Student: How does a binder grip a site made largely of loops, where arginines and a lysine sit among acidic side chains and exposed backbone? All those polar groups already have water for a partner. The target is a rhodanese domain-containing protein from leotiomyceta: MAQPPAWHEAFPTPRSQSPKTVPRQELLQWLQGGQKPGVDFLLVDLRRTDHEGGTIKGSINLPAQTLYPSLPTLLNLCQSAGVRTVIWYCGSSKGRGTRACGWFQDLLEDRQISGITSAILVGGITGWARAGEEYTRLMEGYDAERWVDTK

The starting design is a helical minibinder of 89 residues: NEEEIEEEEEKELEKLKEKAKKIMDRYAGIALPQDYRDVLSAPNLDDLADLLFEALADLKHNTGAYARHLRRLLRRARRKARSFERRRQ

Backbone model:
């Protein structure tokens, strides 16, 4: 059976390829400090399935493989809600996360929007799930067994 | 140089995807169609590693040979991704 095309081939390559970053320690501080996902910032889990092993509380799941056409509407929602930062993550945030971040950054630039930040969560969900109890208690559906293969 | 690193990385990616294909073809009765498509469509080593992990997570109770083969491949994908990252620093 022939290999399928790369998941992103139907969509343009982002012009923006050096993403802004948010370290997990900073996101932890935002959550502990009372900033609310969906209100003060948007937290996007780019994985396709049921997030076996858990997701960060307050995330919305927008799979990277089908994200691109929805970006203009997502931007409109962020503007209407007053969201100032969109944080993208996947397993590591280096592949899907970086591409989604770049796509959104390109859209922000094309529409001359300067009040919204597009950034990746450094280390993704894997980094979060391995960082200790203070991080994992902020996950929904956390299952430690799913993370034993991360090393 | 950077171009040589990228070409070597692409060759490693295709090598690991071919191994993944052989494993998933051998265990076609267990491998989920969505995991097959996602893993084999990975455009780089970081996506490949993440998608292999997600395929393992979809196996709720499979501790057999299929899971062991995927774990070995996952560990290799992660090691190679880190190796190429270090070479760029």
């Amino acid at each position: 059976m022939a290999q399928p095309p790369a998941w992103h081939e139907a969509f343009p390559t982002p012009r923006s390829q050096s993403p802004k970053t948010v370290p997990r320690q900073e996101l932890l501080q935002w959550l502990q400090g009372g900033q609310k996902p969906g209100v003060d910032f948007l937290l996007v889990d780019l994985r396709r399935t049921d997030h076996e092993g858990g997701t960060i509380k307050g995330s919305i799941n927008l799979p990277a493989q089908t994200l691109y056409p929805s970006l203009p509407t997502l931007l409109n929602l962020c503007q209407s809600a007053g969201v100032r930062t969109v944080i993208w993550y996947c397993g590591s945030s280096k592949g899907r996360g970086t591409r989604a971040c770049g796509w959104f950054q390109d859209l922000l630039e094309d529409r001359q929007i300067s009040g919204i930040t597009s950034a990746i969560l450094v280390g993704g969900i894997t980094g979060w799930a391995r960082a200790g109890e203070e991080y994992t208690r902020l996950m929904e559906g956390y299952d430690a067994e799913r993370w034993v293969d991360t090393k | 140089n950077e171009e040589e690193i990228e070409e070597e990385e692409e060759k490693e990616l295709e090598k690991l995807k071919e191994k993944a294909k052989k494993i998933m073809d051998r265990y076609a009765g267990i491998a989920l169609p969505q995991d097959y498509r996602d893993v084999l469509s990975a455009p780089n080593l970081d996506d490949l590693a993440d998608l292999l992990f997600e395929a393992l997570a979809d196996l709720k109770h499979n501790t057999g040979a299929y899971a062991r083969h995927l774990r070995r491949l996952l560990r290799r994908a992660r090691r190679k991704a880190r190796s190429f990252e270090r070479r760029r620093q």

Tutor: It has to repay the lost water with partners of suitable charge and reach. Every structure and outcome we discuss is computed, with nothing measured in a lab.

Student: The first round puts lysine in place of Glu18, which grazes the target's Gln3 from helix 1, and leucine in place of Asp46, which rests against the target's Lys94 from helix 3. How does this compare with the start?

Tutor: Far behind in predicted binding, with no reliable bound arrangement. Losing an acid beside a lysine may hurt, but the two replacements cannot be judged separately.

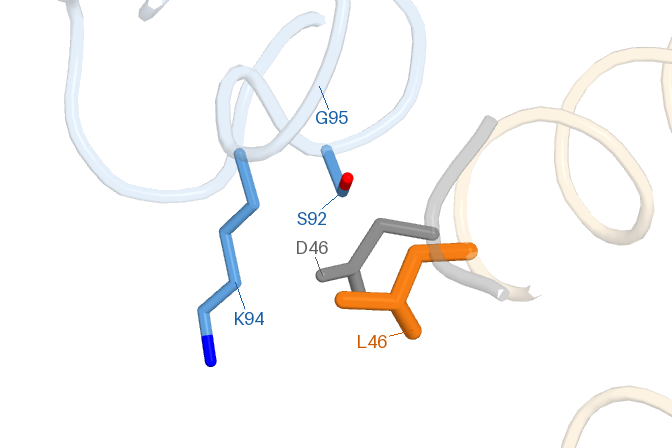
Leucine in place of Asp46 near the target's Ser92, Lys94 and Gly95, with the old side chain gray, the new one orange and target residues blue. The close-ups each come from a single predicted structure, whose polar contacts are dashed; the text goes by what most predictions agree on, which may be fewer bonds.

Student: Phe53, on helix 3, lies against the target's Arg146, Trp147 and Thr150. What happens to affinity with glycine in its place?

Tutor: Predicted affinity falls, and the binder's placement becomes uncertain. Glycine probably leaves that patch uncovered and may also loosen the helix.

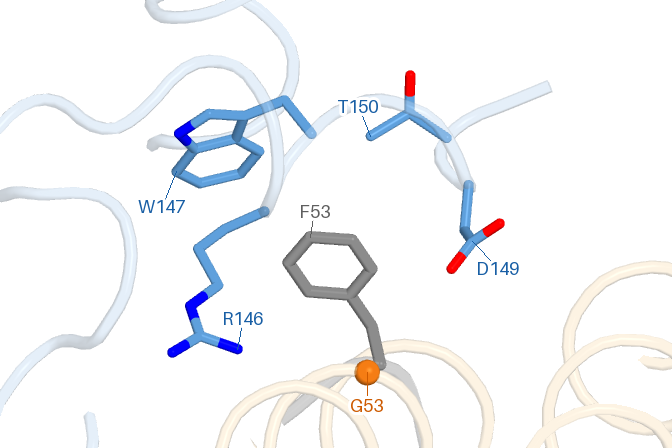
Glycine in place of Phe53, overlaid on the earlier pose beside the target's Arg146, Trp147, Asp149 and Thr150.

Student: Arg71, on helix 4, forms a salt bridge with the target's Asp149. Would lysine in its place hold more firmly?

Tutor: No, less firmly, according to the prediction, which finds no clear fit. The charge is unchanged, so arginine's reach and forked hydrogen-bonding tip may matter.

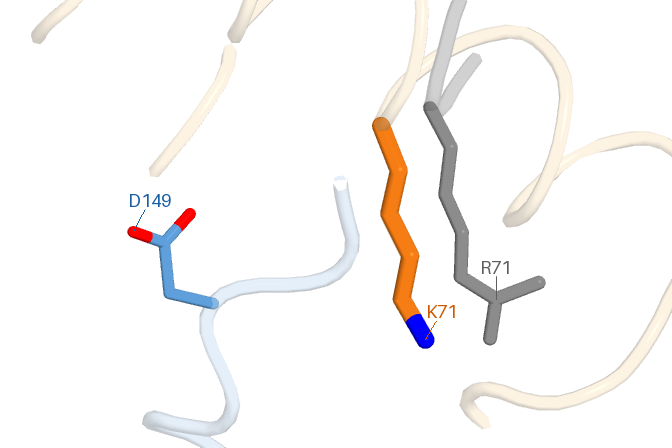
Lysine in place of Arg71 near the target's Asp149.

Student: Asp38, on helix 2, pairs with the target's Arg48. Does serine in its place bring stronger binding?

Tutor: No, modelled binding weakens. There is no dependable complex to inspect, but neutral serine cannot keep the salt bridge, which is the likely cost.

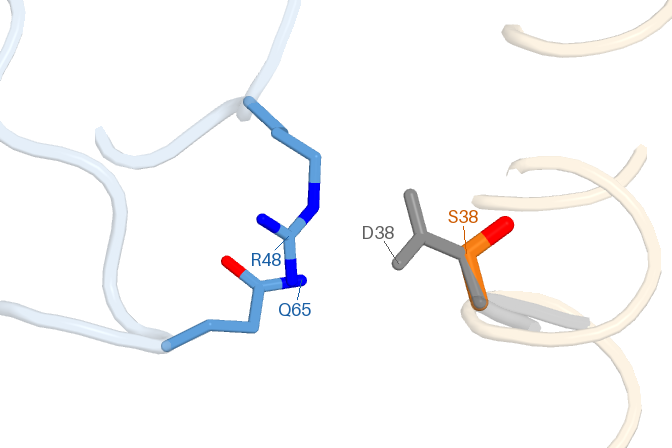
Serine in place of Asp38, overlaid on the earlier pose beside the target's Arg48 and Gln65.

Student: Leu51, on helix 3, leans on the target's Arg96. With tryptophan in its place, does the binder hold as well as before?

Tutor: No, it is expected to hold less well, and its position is unresolved. Tryptophan's shape may fit this spot less neatly than leucine's.

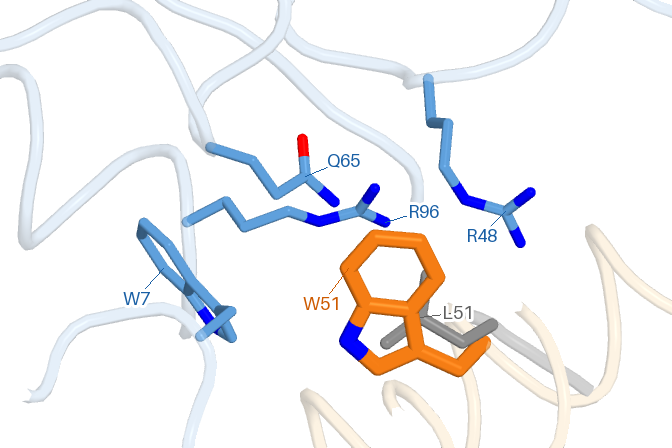
Tryptophan in place of Leu51 near the target's Trp7, Arg48, Gln65 and Arg96.

Student: The binder's Asp50, also on helix 3, nestles against the target's Gly91 and Ser92, hydrogen-bonding to that serine's backbone and side chain. How does glutamate in its place stack up?

Tutor: Far behind the start in the prediction, with no convincing placement. The extra methylene presumably pushes the carboxylate past the point where the loop can hold it.

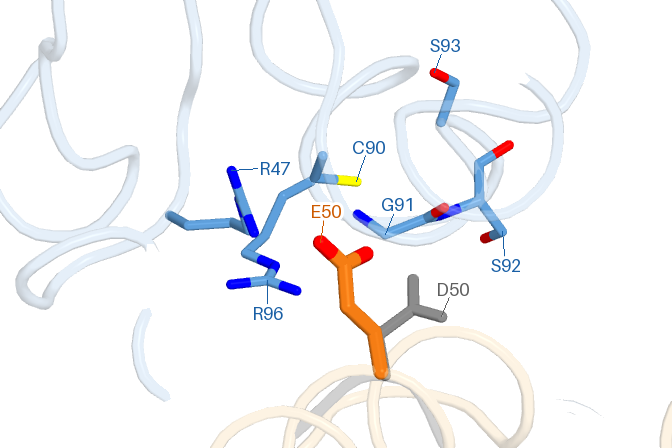
Glutamate in place of the binder's Asp50, overlaid on the earlier pose beside the target's Cys90, Gly91, Ser92 and Ser93.

Student: Next come arginine in place of Gln34 and glutamate in place of Asp47. Gln34, on helix 2, has no lasting target contact. Asp47, on helix 3, touches the target's Gly95, hydrogen-bonds to its Trp7 and Arg96 backbone, and pairs with that arginine's charge. What happens to affinity?

Tutor: Predicted affinity rises sharply, and both replacements carry forward in the best design so far. Arg34 lies against the target's Arg48 and Thr49, while Glu47 keeps the old contacts except the bond to Trp7. The binder's Arg37 now meets that tryptophan, and its Asp38 and Asn44 hydrogen-bond to the target's Gln65 and Lys94 backbone respectively, though some other helix 2 contacts go. The interface may have settled more favorably, but neither replacement can take the credit alone.

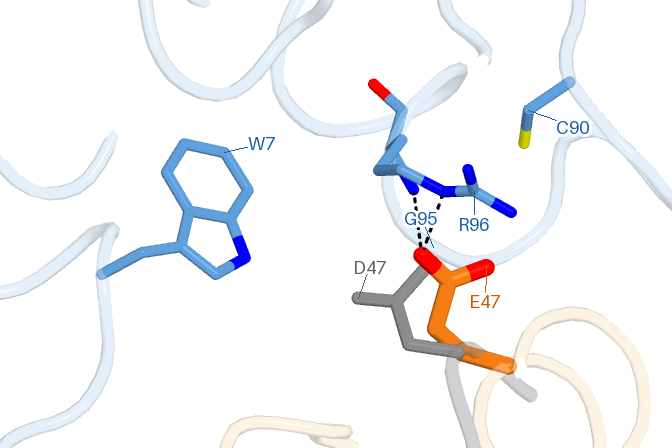
Glutamate in place of Asp47 near the target's Trp7, Cys90, Gly95 and Arg96.

Student: Lys60, in a binder loop, only brushes the target's Glu52 and Arg146. Does glutamate in its place strengthen binding?

Tutor: No, computed binding weakens greatly, leaving no trustworthy complex. Charges act at a distance, so the target's Glu52 could repel the new acid despite little direct contact.

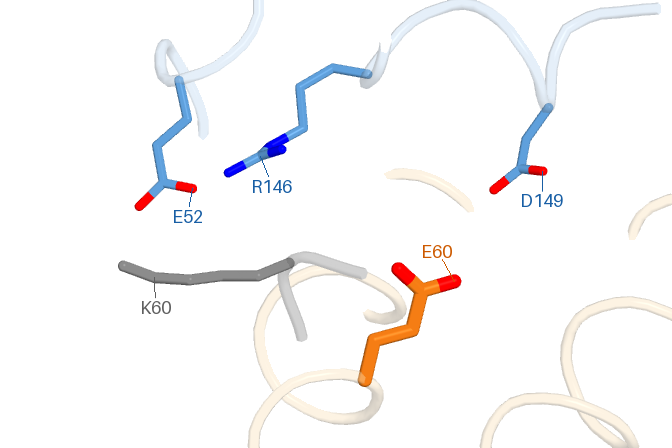
Glutamate in place of Lys60, overlaid on the earlier pose beside the target's Glu52, Arg146 and Asp149.

Student: The binder's Asp46 now forms a salt bridge with the target's Lys94, as its Arg71 does with the target's Asp149. Would tyrosine in place of Asp46 and valine in place of Arg71 give a firmer hold?

Tutor: No, the predicted hold is far weaker, with no settled placement. Removing both salt bridges is a plausible cause, though their shares are unknown.

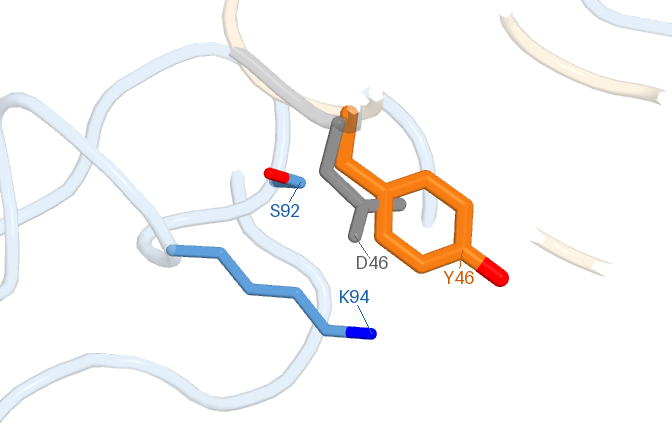
Tyrosine in place of Asp46, overlaid on the earlier pose beside the target's Ser92 and Lys94.

Student: Glutamate in place of Lys60 returns, near the target's Glu52 and Arg146, along with glutamate in place of His61, a loop neighbor with no regular target contact. Is binding stronger?

Tutor: No, it is modelled as much weaker than for the best design so far, and the fit is unclear. The Lys60 replacement causes a large drop by itself, so we learn little about His61.

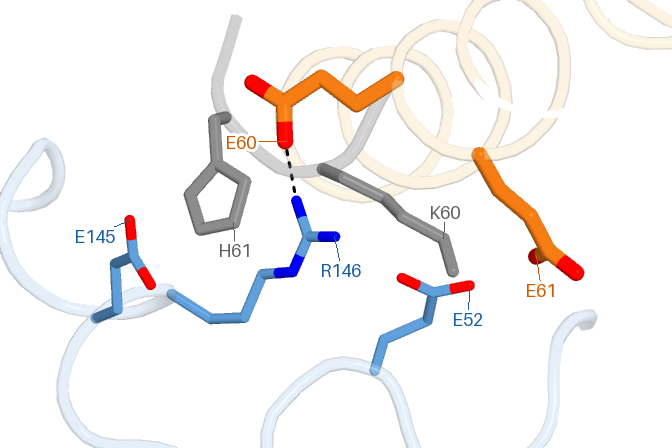
Glutamates in place of Lys60 and His61 near the target's Glu52, Glu145 and Arg146.

Student: Leu40, on helix 2, touches the target's Gln3. How does methionine in its place compare?

Tutor: It comes out ahead in predicted binding and is kept. Met40 touches the same glutamine, and the binder's Arg37 gains a hydrogen bond to the backbone of the target's Pro5. Perhaps the more flexible side chain lets that stretch settle against the helix.

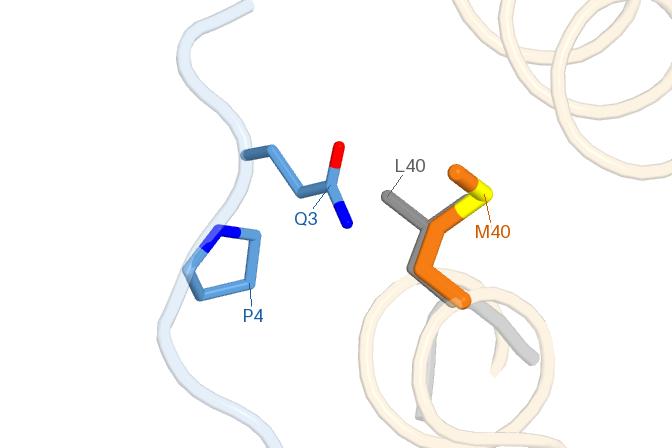
Methionine in place of Leu40 near the target's Gln3 and Pro4.

Student: What does methionine in place of Leu51, against the target's Arg96, do to affinity?

Tutor: Computed affinity falls steeply, and no clear bound arrangement emerges. Methionine is close to leucine in size, so leucine's branched shape may count for more here than volume.

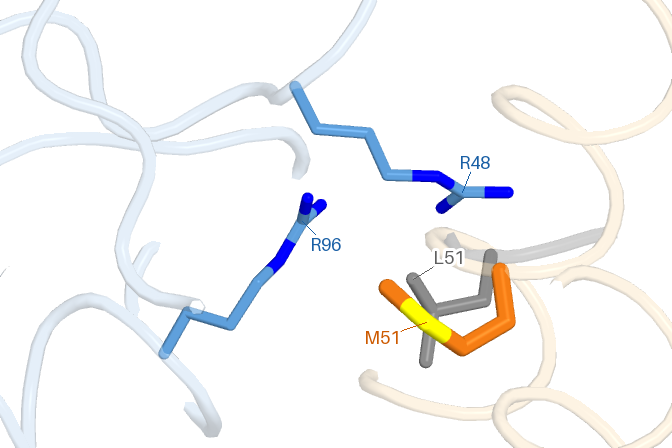
Methionine in place of Leu51 near the target's Arg48 and Arg96.

Student: Pro43, in the loop between helices 2 and 3, starts out against the target's Trp7 and His8 but by now has no consistent contact. Would glutamate in its place hold more firmly?

Tutor: Yes, more firmly in the prediction, and it carries forward. Glu43 rests on the target's His8 and forms a salt bridge with its Arg99. That seems to outweigh the binder's Glu47 letting go of the target's Arg96.

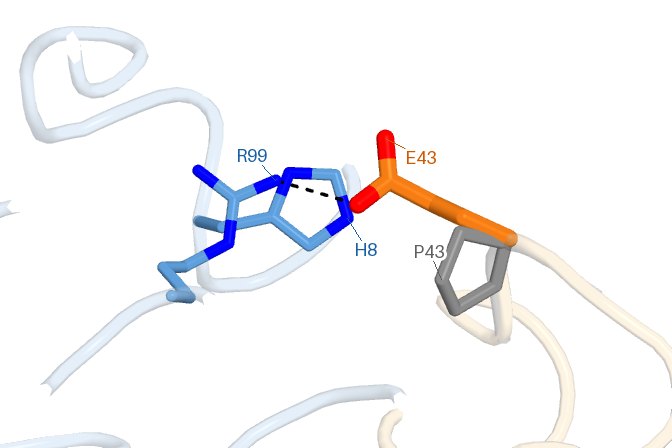
Glutamate in place of Pro43 near the target's His8 and Arg99.

Student: Arg76, on helix 4, has no stable contact with the target. Does lysine in its place improve binding?

Tutor: No, predicted binding roughly matches the best design so far, so arginine stays. Lysine finds no partner either, which probably explains why this swap is harmless here and costly at Arg71.

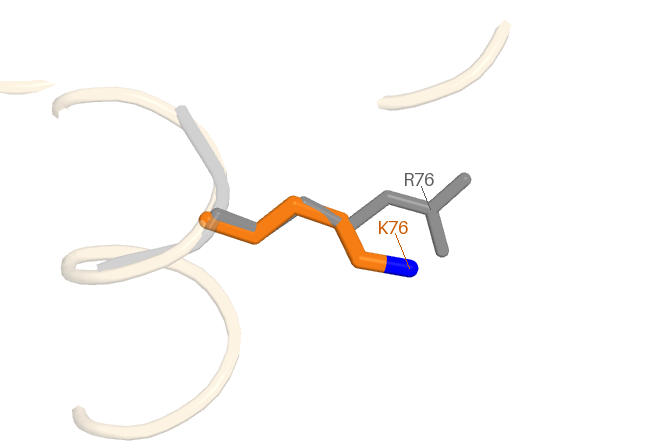
Lysine in place of Arg76, with no target residue close enough to draw.

Student: Leu74, on the same helix, sits against the target's Asp149. With arginine in its place, does the binder hold as well?

Tutor: Yes, about as well by the computation, and leucine stays. Arg74 hydrogen-bonds to that aspartate's backbone, and the binder's Glu47 regains the target's Arg96. However, the binder's Lys60 loses a salt bridge it has by now formed with the target's Glu52, and the binder's Phe53 and Arg78 lose some packing. Gains and losses may cancel.

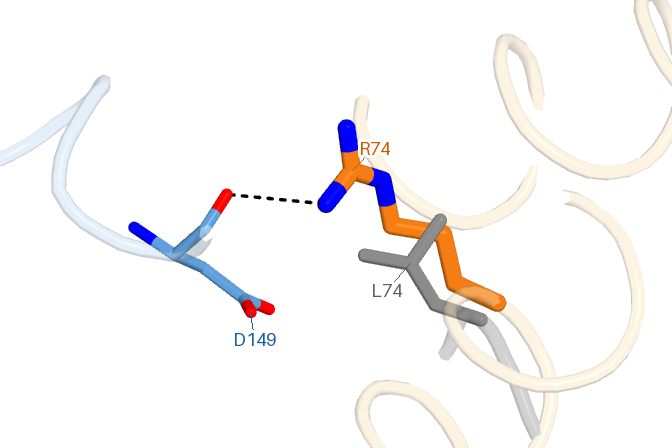
Arginine in place of Leu74 near the target's Asp149.

Student: Ser41, on helix 2, tucks against the target's Ala6 and Trp7, with hydrogen bonds to its Trp7 backbone and His8. Where does glutamine in its place stand?

Tutor: Far behind in modelled binding. Gln41 hydrogen-bonds to the target's backbone at Pro4, Pro5 and Trp7, but the binder's Tyr36 and Arg37 lose contacts with that same stretch. The longer side chain appears to gain its bonds at its neighbors' expense.

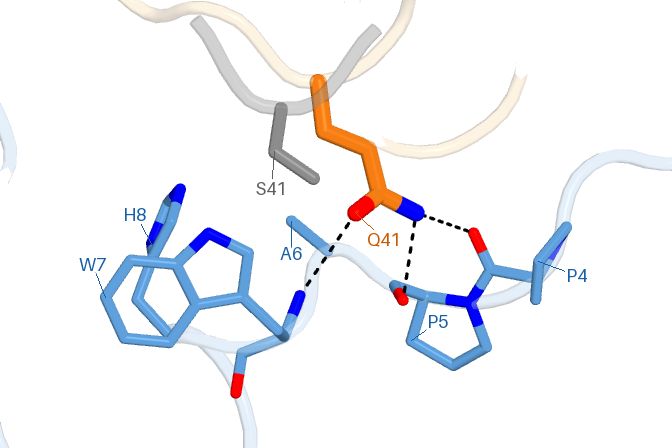
Glutamine in place of Ser41 along the target's Pro4 to His8.

Student: What happens to affinity with tyrosine in place of Leu51, the leucine beside the target's Arg96?

Tutor: Predicted affinity falls. Tyr51 keeps that contact and hydrogen-bonds to the target's Trp7, but the binder shifts. Its Asp35 pairs with the target's Arg48, while its Arg34 comes close to that like charge and its Arg37, Ser41 and Asn44 lose hydrogen bonds. Accommodating the ring probably costs more than it returns.

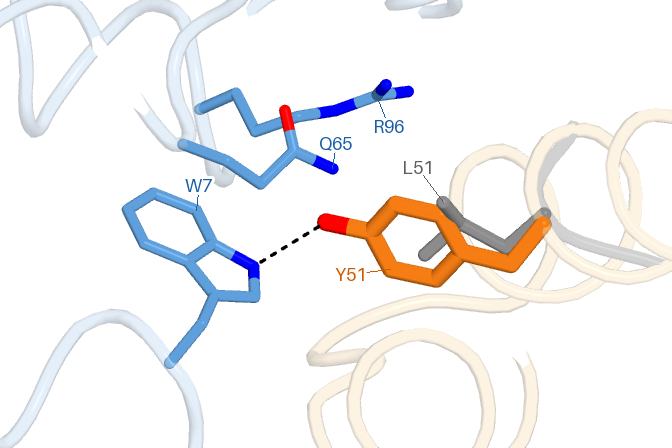
Tyrosine in place of Leu51 near the target's Trp7, Gln65 and Arg96, with the old binder overlaid on the new pose.

Student: Glu54, on helix 3, touches the target's Arg47 and forms a salt bridge with its Arg96. Would tryptophan in its place tighten the grip?

Tutor: No, the expected grip is much looser, with no reliable placement. Lost charge pairing and added bulk could both contribute.

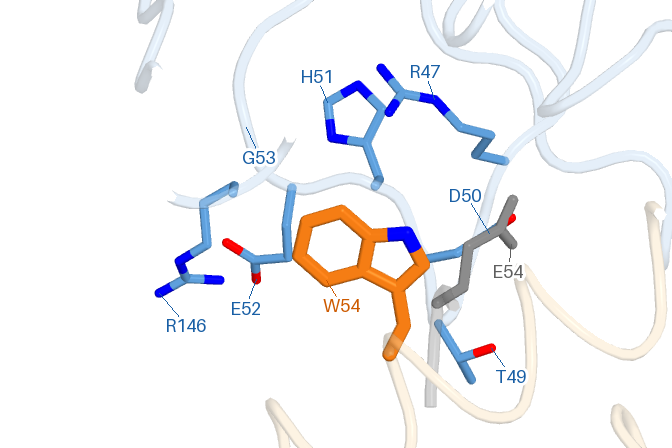
Tryptophan in place of Glu54 near the target's Arg47, Glu52 and Arg146.

Student: Which design is best overall?

Tutor: The one with arginine in place of Gln34, methionine in place of Leu40, glutamate in place of Pro43 and glutamate in place of Asp47. Its interface is confidently modelled, and its predicted binding far exceeds the start's: NEEEIEEEEEKELEKLKEKAKKIMDRYAGIALPRDYRDVMSAENLDELADLLFEALADLKHNTGAYARHLRRLLRRARRKARSFERRRQ

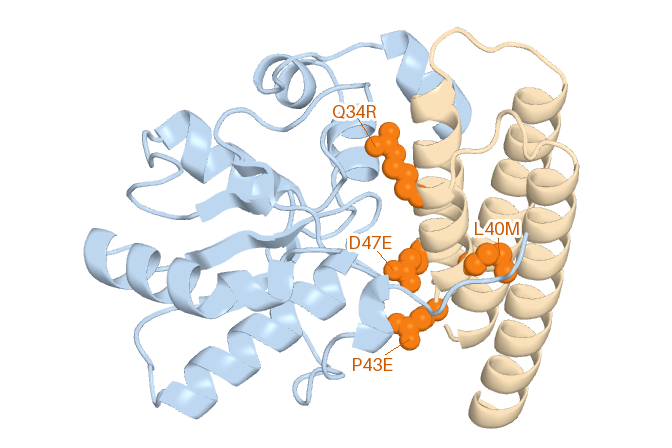
The whole final complex, with the target pale blue, the binder pale orange and side chains that differ from the start as orange spheres.

Student: So what does this target want from a binder?

Tutor: The predictions favor acids facing its basic residues: the binder's Asp38, Glu43 and Glu54 toward the target's Arg48, Arg99 and Arg96 respectively, and probably the binder's Asp46 toward the target's Lys94. The target's Ser92 loop prefers the short aspartate at binder position 50. Where the target is acidic, at Glu52 and Asp149, the binder's Lys60 and Arg71 supply positive charge.

For shape, they favor a binder with an aromatic ring at 53, branched leucine at 51, small serine at 41 and flexible methionine at 40, while Arg34 and Glu47 are supported only as a pair. They disfavor removing the paired charges, putting an acid at 60, lengthening the side chain at 41 or 50, and trading Leu51 or Arg71 even for a close chemical relative.